How a Nanobody Meets a Leucine-and-Acid Helix

One arginine stands out on this target's surface: a positive charge at a site where most of the other charged residues are acidic. The target is a helicase-associated domain-containing protein from the bacterium Nakamurella alba, and the binder is a nanobody of 125 residues. No binding has been measured here; the structures and the verdicts on binding are all computed.

Target sequence: MVKGEQTLDGDDARWSLHLEAVAEHVARTGRLPSMAKGVDPQERSLGYWINNQRRAHSIGLLHPHRVRRLNAAVPIWYDRFMHRGPRARG
Starting nanobody: QVQLVESGGGSVQAGGSLRLSCAASGRTSSIRRMAWFRQAPGKERENVAVIFWRLGFTYYAESVKGRFTISRDNAKNTVYLQMNSLKPEDTAVYYCAAAVPSGRPSLRPSSFDYWGQGTQVTVSS

Folding the sequences together gives this model.
């Protein structure tokens, strides 16, 4: 067991259910869930959720404890340097 | 299939402690969350504590925060509920539940796929 209880309040528990679902998607597919038209609605919803986390982080509004939890559970969730190529400009 | 077996229930005086165990067997690699629920006579089953299996985080109902601790044994697919400072209102049948990747993400009983038979906890004043 890691030091210090990592106990969630109710808002963090609801947030963590989404984190869990995204982590499961990535474990199964190797990729973040997609927002694209044509994926099933549950995947698209997770895609919007993770995109919202990425956007909040990019402007400094994501709480540090949530950044740490995303880094641990979904390491590919935000990697500015891995996406600096044509995709970062386009 | 996942099978869940609770143990450790019993009677205790108010202020006392009990430790519940829930052993999981079968296809346990699919478990994503484990939880304890409880149901008092005439009341609806309520979430008491949750452990996010892969994430390692815990959640507690407000009524038990600071008194109950959910934990797991990494080697045994077993989840525990340490219940301290027990009160008469903690009297209930306690159920162990497990969620696999299916359905909507929620902490309600309907989001848990496998259930134990329940174990009685009785706290006398």
């Amino acid at each position: 067991m890691v030091k210090g209880e990592q106990t969630l309040d109710g808002d963090d528990a609801r947030w963590s259910l989404h984190l869990e679902a995204v982590a499961e998607h990535v474990a199964r597919t190797g990729r973040l869930p997609s927002m694209a038209k044509g994926v099933d609605p549950q995947e698209r919803s997770l895609g919007y959720w993770i995109n919202n986390q990425r956007r909040a982080h990019s402007i400094g509004l994501l709480h540090p404890h949530r950044v740490r939890r995303l880094n641990a559970a979904v390491p590919i969730w935000y990697d500015r340097f891995m996406h600096r190529g044509p995709r970062a400009r386009g | 299939q996942v099978q869940l077996v609770e143990s450790g229930g019993g009677s205790v005086q108010a202020g006392g402690s009990l430790r519940l165990s829930c052993a999981a067997s079968g296809r346990t690699s699919s478990i994503r969350r484990m939880a304890w629920f409880r149901q008092a006579p005439g009341k609806e089953r309520e979430n008491v504590a949750v452990i996010f299996w892969r994430l390692g985080f815990t959640y507690y109902a407000e009524s038990v925060k600071g008194r109950f601790t959910i934990s797991r044994d990494n080697a045994k697919n077993t989840v525990y509920l340490q219940m301290n400072s027990l009160k008469p209102e903690d009297t209930a049948v306690y159920y162990c539940a497990a969620a696999v990747p299916s359905g909507r993400p929620s902490l309600r009983p309907s989001s848990f796929d496998y259930w134990g038979q329940g174990t009685q906890v009785t706290v006398s004043s």

That arginine is the target's Arg69. Nearby are acidic Glu5, Asp12, Glu20 and Glu24, and greasy Leu8, Leu17, Leu19 and Leu46. Residues are numbered sequentially along each chain shown. Each variant is compared with the working design, the best so far.

1. Problem: Phenylalanine 52, in the binder's second binding loop (CDR2), is large and aromatic; serine 106, in the third (CDR3), is small and polar. What happens with phenylalanine 52 to aspartate and serine 106 to isoleucine together? Solution: The pair is expected to be a weaker binder, so the starting design stays. Neither model places these residues reliably against the target, so the contacts don't explain the result or separate the two mutations.

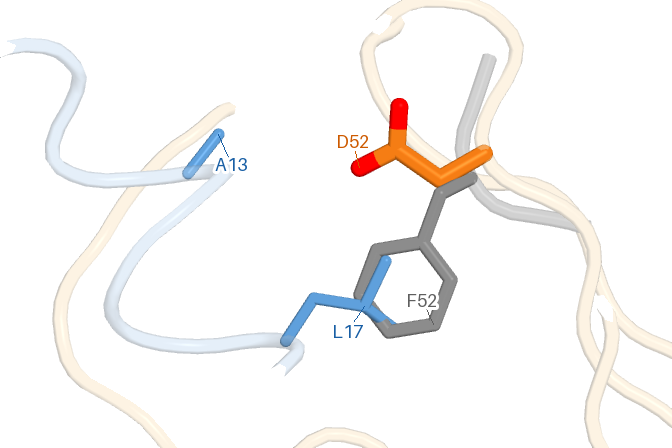
Phenylalanine 52 to aspartate, near target residues Ala13 and Leu17, with the old side chain gray, the new one orange and the target's residues blue. These views use one predicted model apiece and draw its polar contacts as dashes; some don't hold up in repeat predictions, and the text doesn't count them.

2. Problem: Proline 101 in CDR3 is rigid. Does the mutation proline 101 to threonine, which brings a hydroxyl and a freer backbone, change anything? Solution: It is predicted to be neutral, and the working design is unchanged. The starting model gives no reliable view of proline 101, and threonine 101 makes no lasting contact with the target, which fits a small effect.

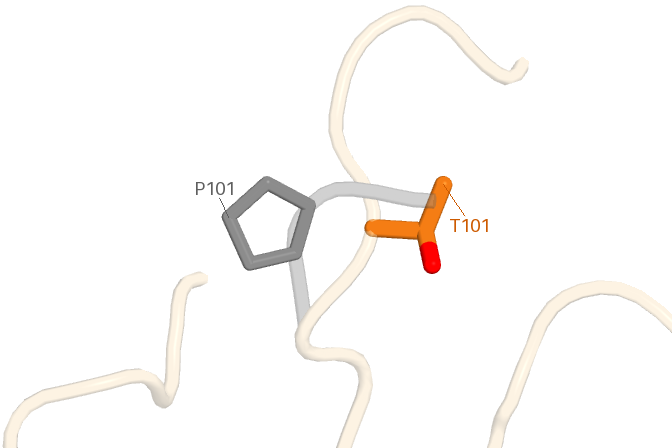
Proline 101 to threonine, with no target residue close enough to be drawn.

3. Problem: Leucine 107 in CDR3 is a greasy side chain. Could a long positive one serve better on a target with so many acids, through leucine 107 to arginine? Solution: The mutation is computed to be unfavorable, and leucine stays. With neither side chain placed reliably, the models offer no contact to account for it.

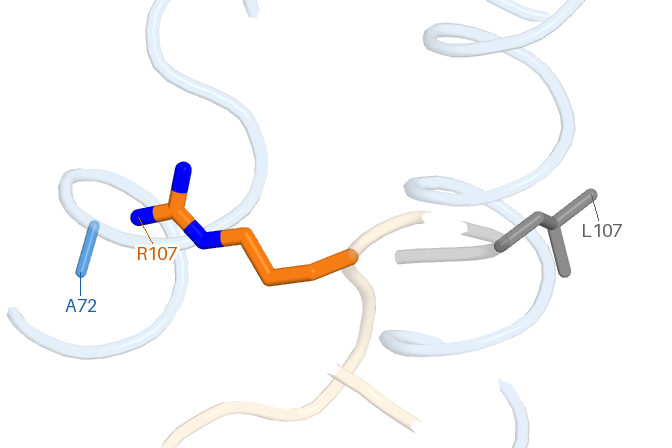
Leucine 107 to arginine, shown with target residue Ala72.

4. Problem: Tyrosine 59 in CDR2 is aromatic, with one hydroxyl. What if it becomes an acid, tyrosine 59 to glutamate? Solution: This variant is expected to be a much stronger binder and becomes the working design. The starting model shows no dependable contact here, whereas glutamate 59 forms a salt bridge with the target's Arg69 and a hydrogen bond with Ser16. It also lies against Asp12, where two negative charges sit close together. The attraction to Arg69 probably outweighs that repulsion.

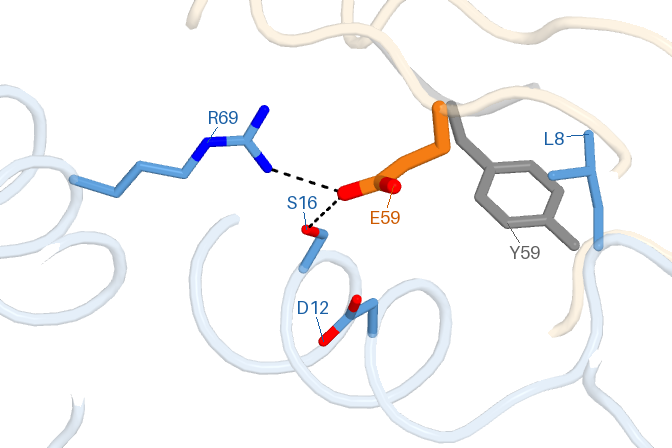
Tyrosine 59 to glutamate, with target residues Leu8, Asp12, Ser16 and Arg69.

5. Problem: The working design now has a defined interface. Does leucine 107 to arginine fare differently in this setting? Solution: It is strongly disfavored by the calculation, and leucine 107 is kept. In the working design leucine 107 nestles against the target's Leu8, Ala13 and Leu17; with arginine, the model no longer settles on a reliable interface. A likely reason is that a charged side chain is a poor match for this greasy pocket.

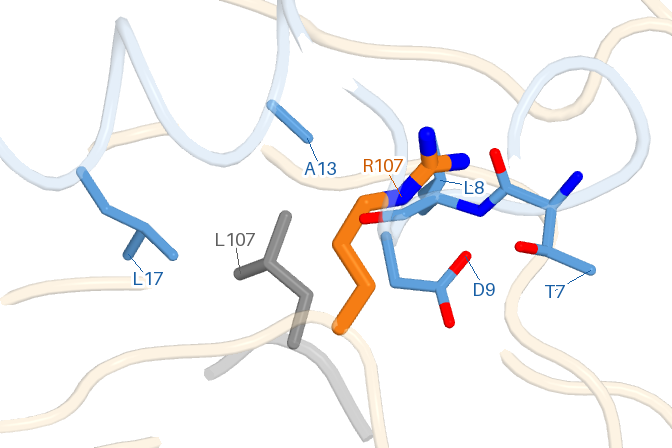
Leucine 107 to arginine, with target residues Thr7, Leu8, Asp9, Ala13 and Leu17.

6. Problem: Proline 105, also in CDR3, is short and stiff. What does a longer, charged side chain do there, with proline 105 to arginine? Solution: The mutation is expected to enhance affinity, and it is carried forward. Proline 105 rests on the target's Leu17, while arginine 105 makes only light contact with Leu17, His18, Ala21 and Leu46. Elsewhere, the binder's arginine 32 gains a salt bridge with Glu20 but leaves Glu24, and arginine 33 leaves Leu17. The new salt bridge may contribute to the gain.

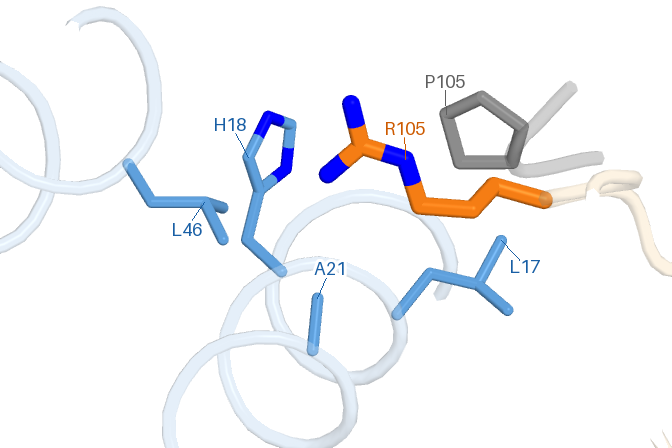
Proline 105 to arginine, with target residues Leu17, His18, Ala21 and Leu46.

7. Problem: Can position 59 return to an aromatic residue? This variant combines glutamate 59 to tyrosine with serine 111 to alanine in CDR3. Solution: The pair is expected to be a much weaker binder, so both mutations are dropped. Tyrosine 59 keeps the hydrogen bond to the target's Ser16 and touches Leu8 and Asp12, but the salt bridge with Arg69 is gone. Losing that charge pairing probably hurts. Position 111 has no lasting contact either way, though its share can't be isolated.

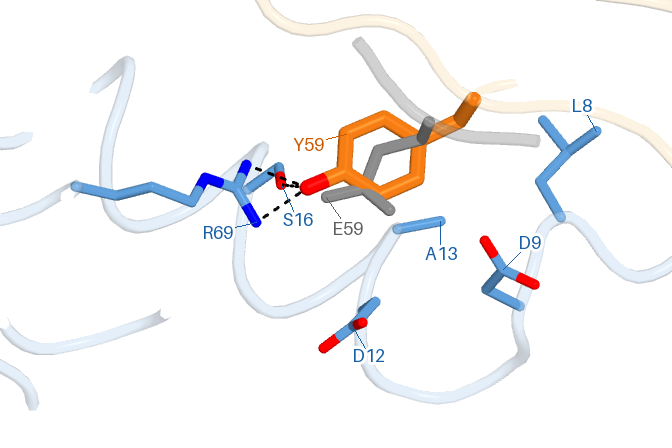
Glutamate 59 to tyrosine, with target residues Leu8, Asp9, Asp12, Ala13, Ser16 and Arg69.

8. Problem: Phenylalanine 57 is another aromatic residue in CDR2. Is a second acid useful beside glutamate 59, through phenylalanine 57 to aspartate? Solution: The mutation is predicted to be deleterious, and phenylalanine 57 stays. It covers the target's Leu19, Arg69 and Ala73; aspartate 57 keeps only Arg69, now through a salt bridge. Since glutamate 59 already pairs with that arginine, the second acid probably adds too little to repay the lost greasy contact.

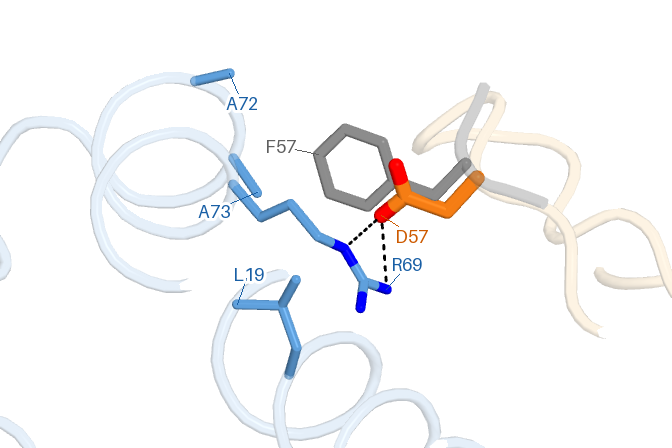
Phenylalanine 57 to aspartate, with target residues Leu19, Arg69, Ala72 and Ala73.

9. Problem: What does glutamate 59 to tyrosine do by itself? Solution: Alone, it is expected to be a weaker binder, and glutamate 59 remains. Tyrosine 59 spreads over the target's Gln6, Thr7, Leu8, Asp12, Ala13 and Ser16, and hydrogen-bonds to Ser16, Arg69 and the backbone of Asp12. Still, the salt bridge with Arg69 is lost, which may cost more than the wider contact returns.

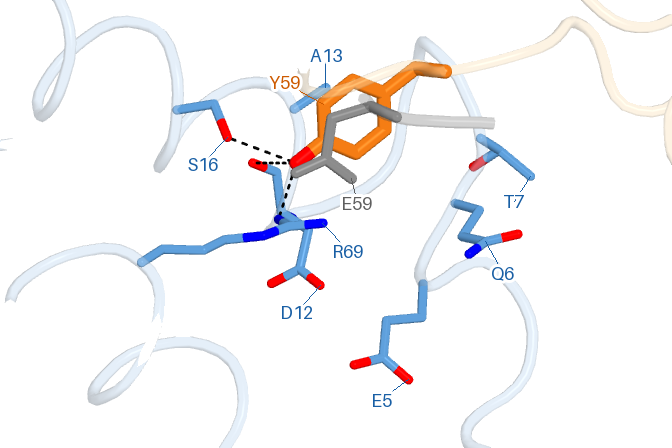
Glutamate 59 to tyrosine, with target residues Glu5, Gln6, Thr7, Asp12, Ala13, Ser16 and Arg69.

10. Problem: Do phenylalanine 52 in CDR2 and proline 109 in CDR3 tolerate a change of shape, with phenylalanine 52 to proline and proline 109 to tyrosine? Solution: Together they are computed to be highly unfavorable, and neither is kept. Phenylalanine 52 lies across the target's Ser16, Leu17 and Glu20, and proline 109 touches Glu5; the variant has no dependable interface. Losing the broad aromatic ring at 52 is a plausible cause, but the two mutations aren't separated.

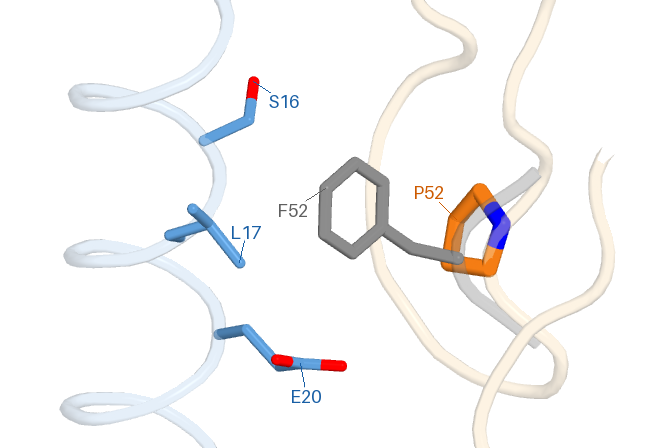
Phenylalanine 52 to proline, with target residues Ser16, Leu17 and Glu20.

11. Problem: Can the acid move from one CDR2 position to another? Four mutations arrive together: serine 29 to aspartate in the first binding loop (CDR1), phenylalanine 57 to aspartate, glutamate 59 to tyrosine, and serine 111 to alanine. Solution: The combination is favored by the calculation, and all four are carried forward. Aspartate 57 takes over the salt bridge with the target's Arg69 and hydrogen-bonds to Ser16. Tyrosine 59 spans Gln6 to Ser16, with hydrogen bonds to Ser16 and the backbone of Asp12. Perhaps the two now share the work, one supplying charge and the other surface. Positions 29 and 111 make no lasting contact, and the binder shifts as a whole, so no single mutation earns the credit.

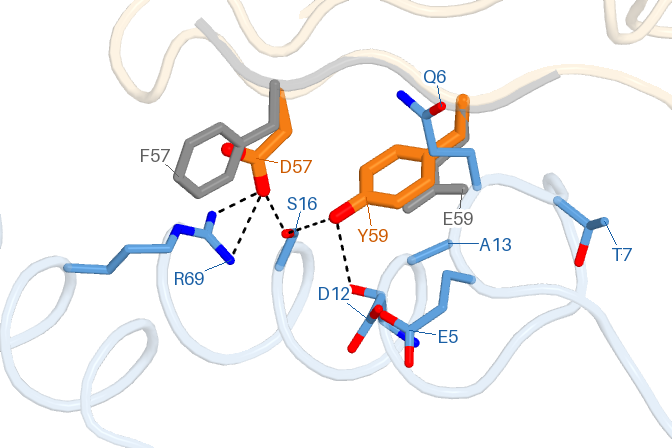
Glutamate 59 to tyrosine and phenylalanine 57 to aspartate, with target residues Glu5, Gln6, Thr7, Asp12, Ala13, Ser16 and Arg69.

12. Problem: Is a charge still useful at position 105? Here arginine 105 to isoleucine comes with proline 109 to glutamate. Solution: The pair is expected to be a stronger binder, and both mutations join the working design. Arginine 105 reaches the target's Leu17, His18 and Leu46 and hydrogen-bonds to Ser45; isoleucine 105 keeps just Leu17 and His18. Position 109 has no lasting contact before or after, while the binder's proline 101 now meets Glu24. A compact greasy side chain may suit Leu17 well, but the pairing leaves that uncertain.

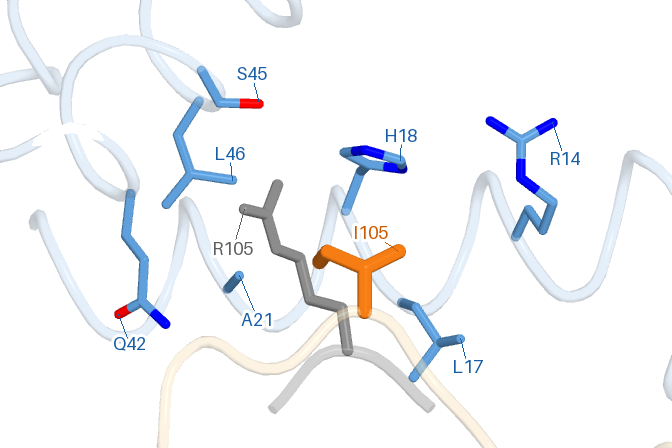
Arginine 105 to isoleucine, with target residues Arg14, Leu17, His18, Ala21, Gln42, Ser45 and Leu46.

13. Problem: Does tyrosine 59 need its ring, or will a polar side chain do, as in tyrosine 59 to glutamine? Solution: The mutation is expected to reduce affinity, and tyrosine stays. Glutamine 59 touches only the target's Asp12 and Ala13 and loses both of tyrosine's hydrogen bonds. The neighboring tyrosine 60 also loses its backbone hydrogen bonds with Gln6 and Leu8. The smaller, non-aromatic side chain probably covers too little surface.

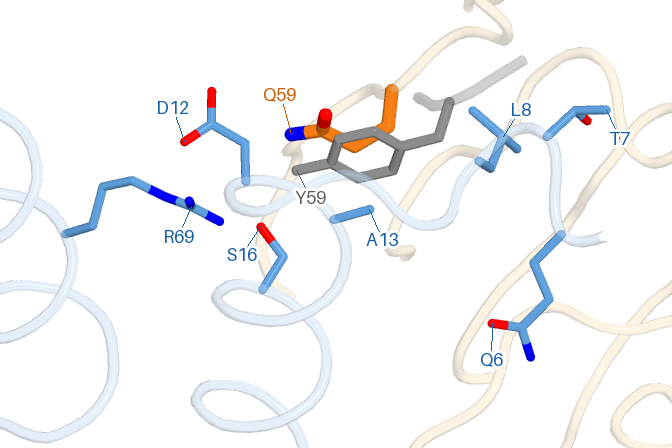
Tyrosine 59 to glutamine, with target residues Gln6, Thr7, Leu8, Asp12, Ala13, Ser16 and Arg69.

14. Problem: Would branched, greasy side chains serve CDR2 better, with leucine 55 to isoleucine and tyrosine 59 to isoleucine? Solution: The pair is predicted to be strongly deleterious and is set aside. Isoleucine 55 still meets the target's Leu19 and Glu20, but isoleucine 59 keeps only Leu8, Asp12 and Ala13 and can't hydrogen-bond through its side chain. Tyrosine 60 again loses its backbone bonds, and the binder shifts. The loss of tyrosine 59 is a likely contributor, not a proven one.

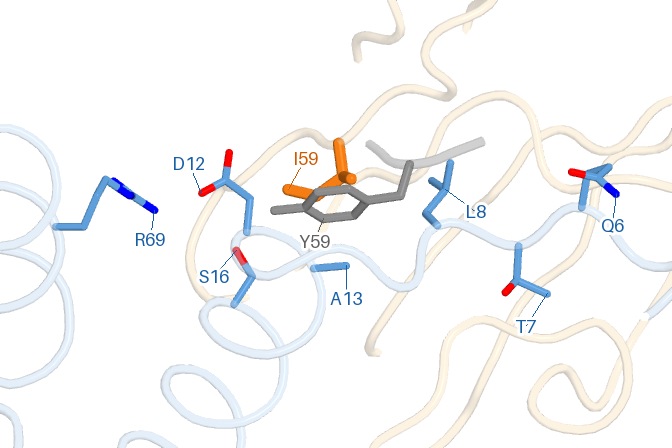
Tyrosine 59 to isoleucine, with target residues Gln6, Thr7, Leu8, Asp12, Ala13, Ser16 and Arg69.

15. Problem: How much change can the center absorb at once? This variant carries arginine 33 to lysine in CDR1, leucine 55 to alanine in CDR2, and isoleucine 105 to phenylalanine and serine 106 to glycine in CDR3. Solution: The set is expected to be a much weaker binder, and none is retained. Before the change, arginine 33 has a salt bridge with the target's Glu20, leucine 55 covers Ser16, Leu19 and Glu20, and isoleucine 105 sits on Leu17 and His18. Afterward no contact is reliable. Trimming leucine 55 to alanine removes greasy surface, which may contribute, but four mutations can't be untangled.

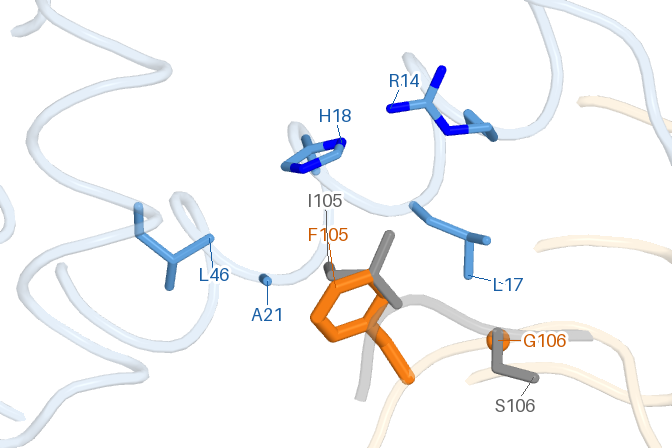
Isoleucine 105 to phenylalanine and serine 106 to glycine, with target residues Arg14, Leu17, His18, Ala21 and Leu46.

16. Problem: Could position 57 go back to an aromatic residue if an acid appears elsewhere, with aspartate 57 to phenylalanine and glycine 103 to aspartate in CDR3? Solution: The pair is strongly disfavored by the calculation, and the working design stands. Phenylalanine 57 lies over the target's Ser16, Leu19 and Arg69 but gives up the salt bridge with Arg69 and the hydrogen bond to Ser16. Aspartate 103 settles against Gln42, with a hydrogen bond from its backbone. Leaving Arg69 without an acidic partner is a plausible reason for the loss.

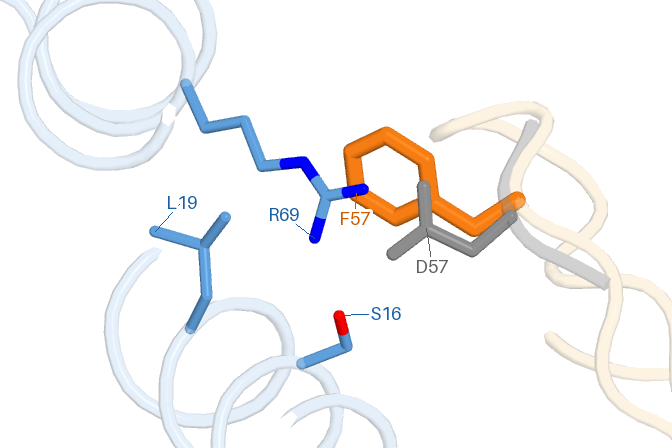
Aspartate 57 to phenylalanine, with target residues Ser16, Leu19 and Arg69.

The best design overall is the one from variant 12, predicted to bind far better than the start. It differs by aspartate 29, aspartate 57, isoleucine 105, glutamate 109 and alanine 111; position 59 is tyrosine again, as it was at the beginning.

Best design: QVQLVESGGGSVQAGGSLRLSCAASGRTDSIRRMAWFRQAPGKERENVAVIFWRLGDTYYAESVKGRFTISRDNAKNTVYLQMNSLKPEDTAVYYCAAAVPSGRISLRESAFDYWGQGTQVTVSS

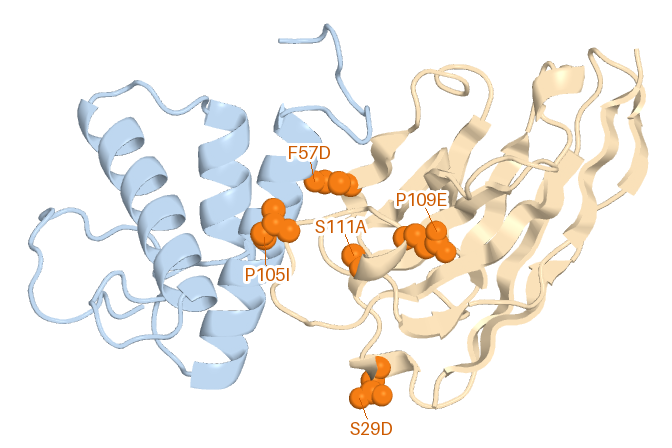
The whole complex, with the target pale blue, the binder pale orange and the side chains that differ from the start as orange spheres.

What does this target want from a binder? The predictions favor one acid for Arg69, placed at 57 with tyrosine at 59. Glutamate at 59 also works while 57 is phenylalanine, but acids at both positions do worse than glutamate 59 alone, and variants that leave Arg69 without a salt bridge lose. Beside aspartate 57, tyrosine 59 calls for a broad aromatic side chain that can also hydrogen-bond; glutamine falls short, and isoleucine loses in company with another mutation.

Around Leu17, the predictions favor greasy side chains: leucine at 107, where arginine loses twice, and probably phenylalanine at 52 and leucine at 55, though their replacements were never tried alone. Position 105 is less settled: arginine improves on proline, and isoleucine does better still alongside glutamate 109. For the acids Glu20 and Glu24, the model uses positive charges, with arginine 33 bridging to Glu20 and arginines 32 and 54 to Glu24; only arginine 33 was varied, and only within a group. What to avoid, then, is a charge in the greasy center, an unpaired Arg69, and a small or non-aromatic side chain at 59 once the acid sits at 57.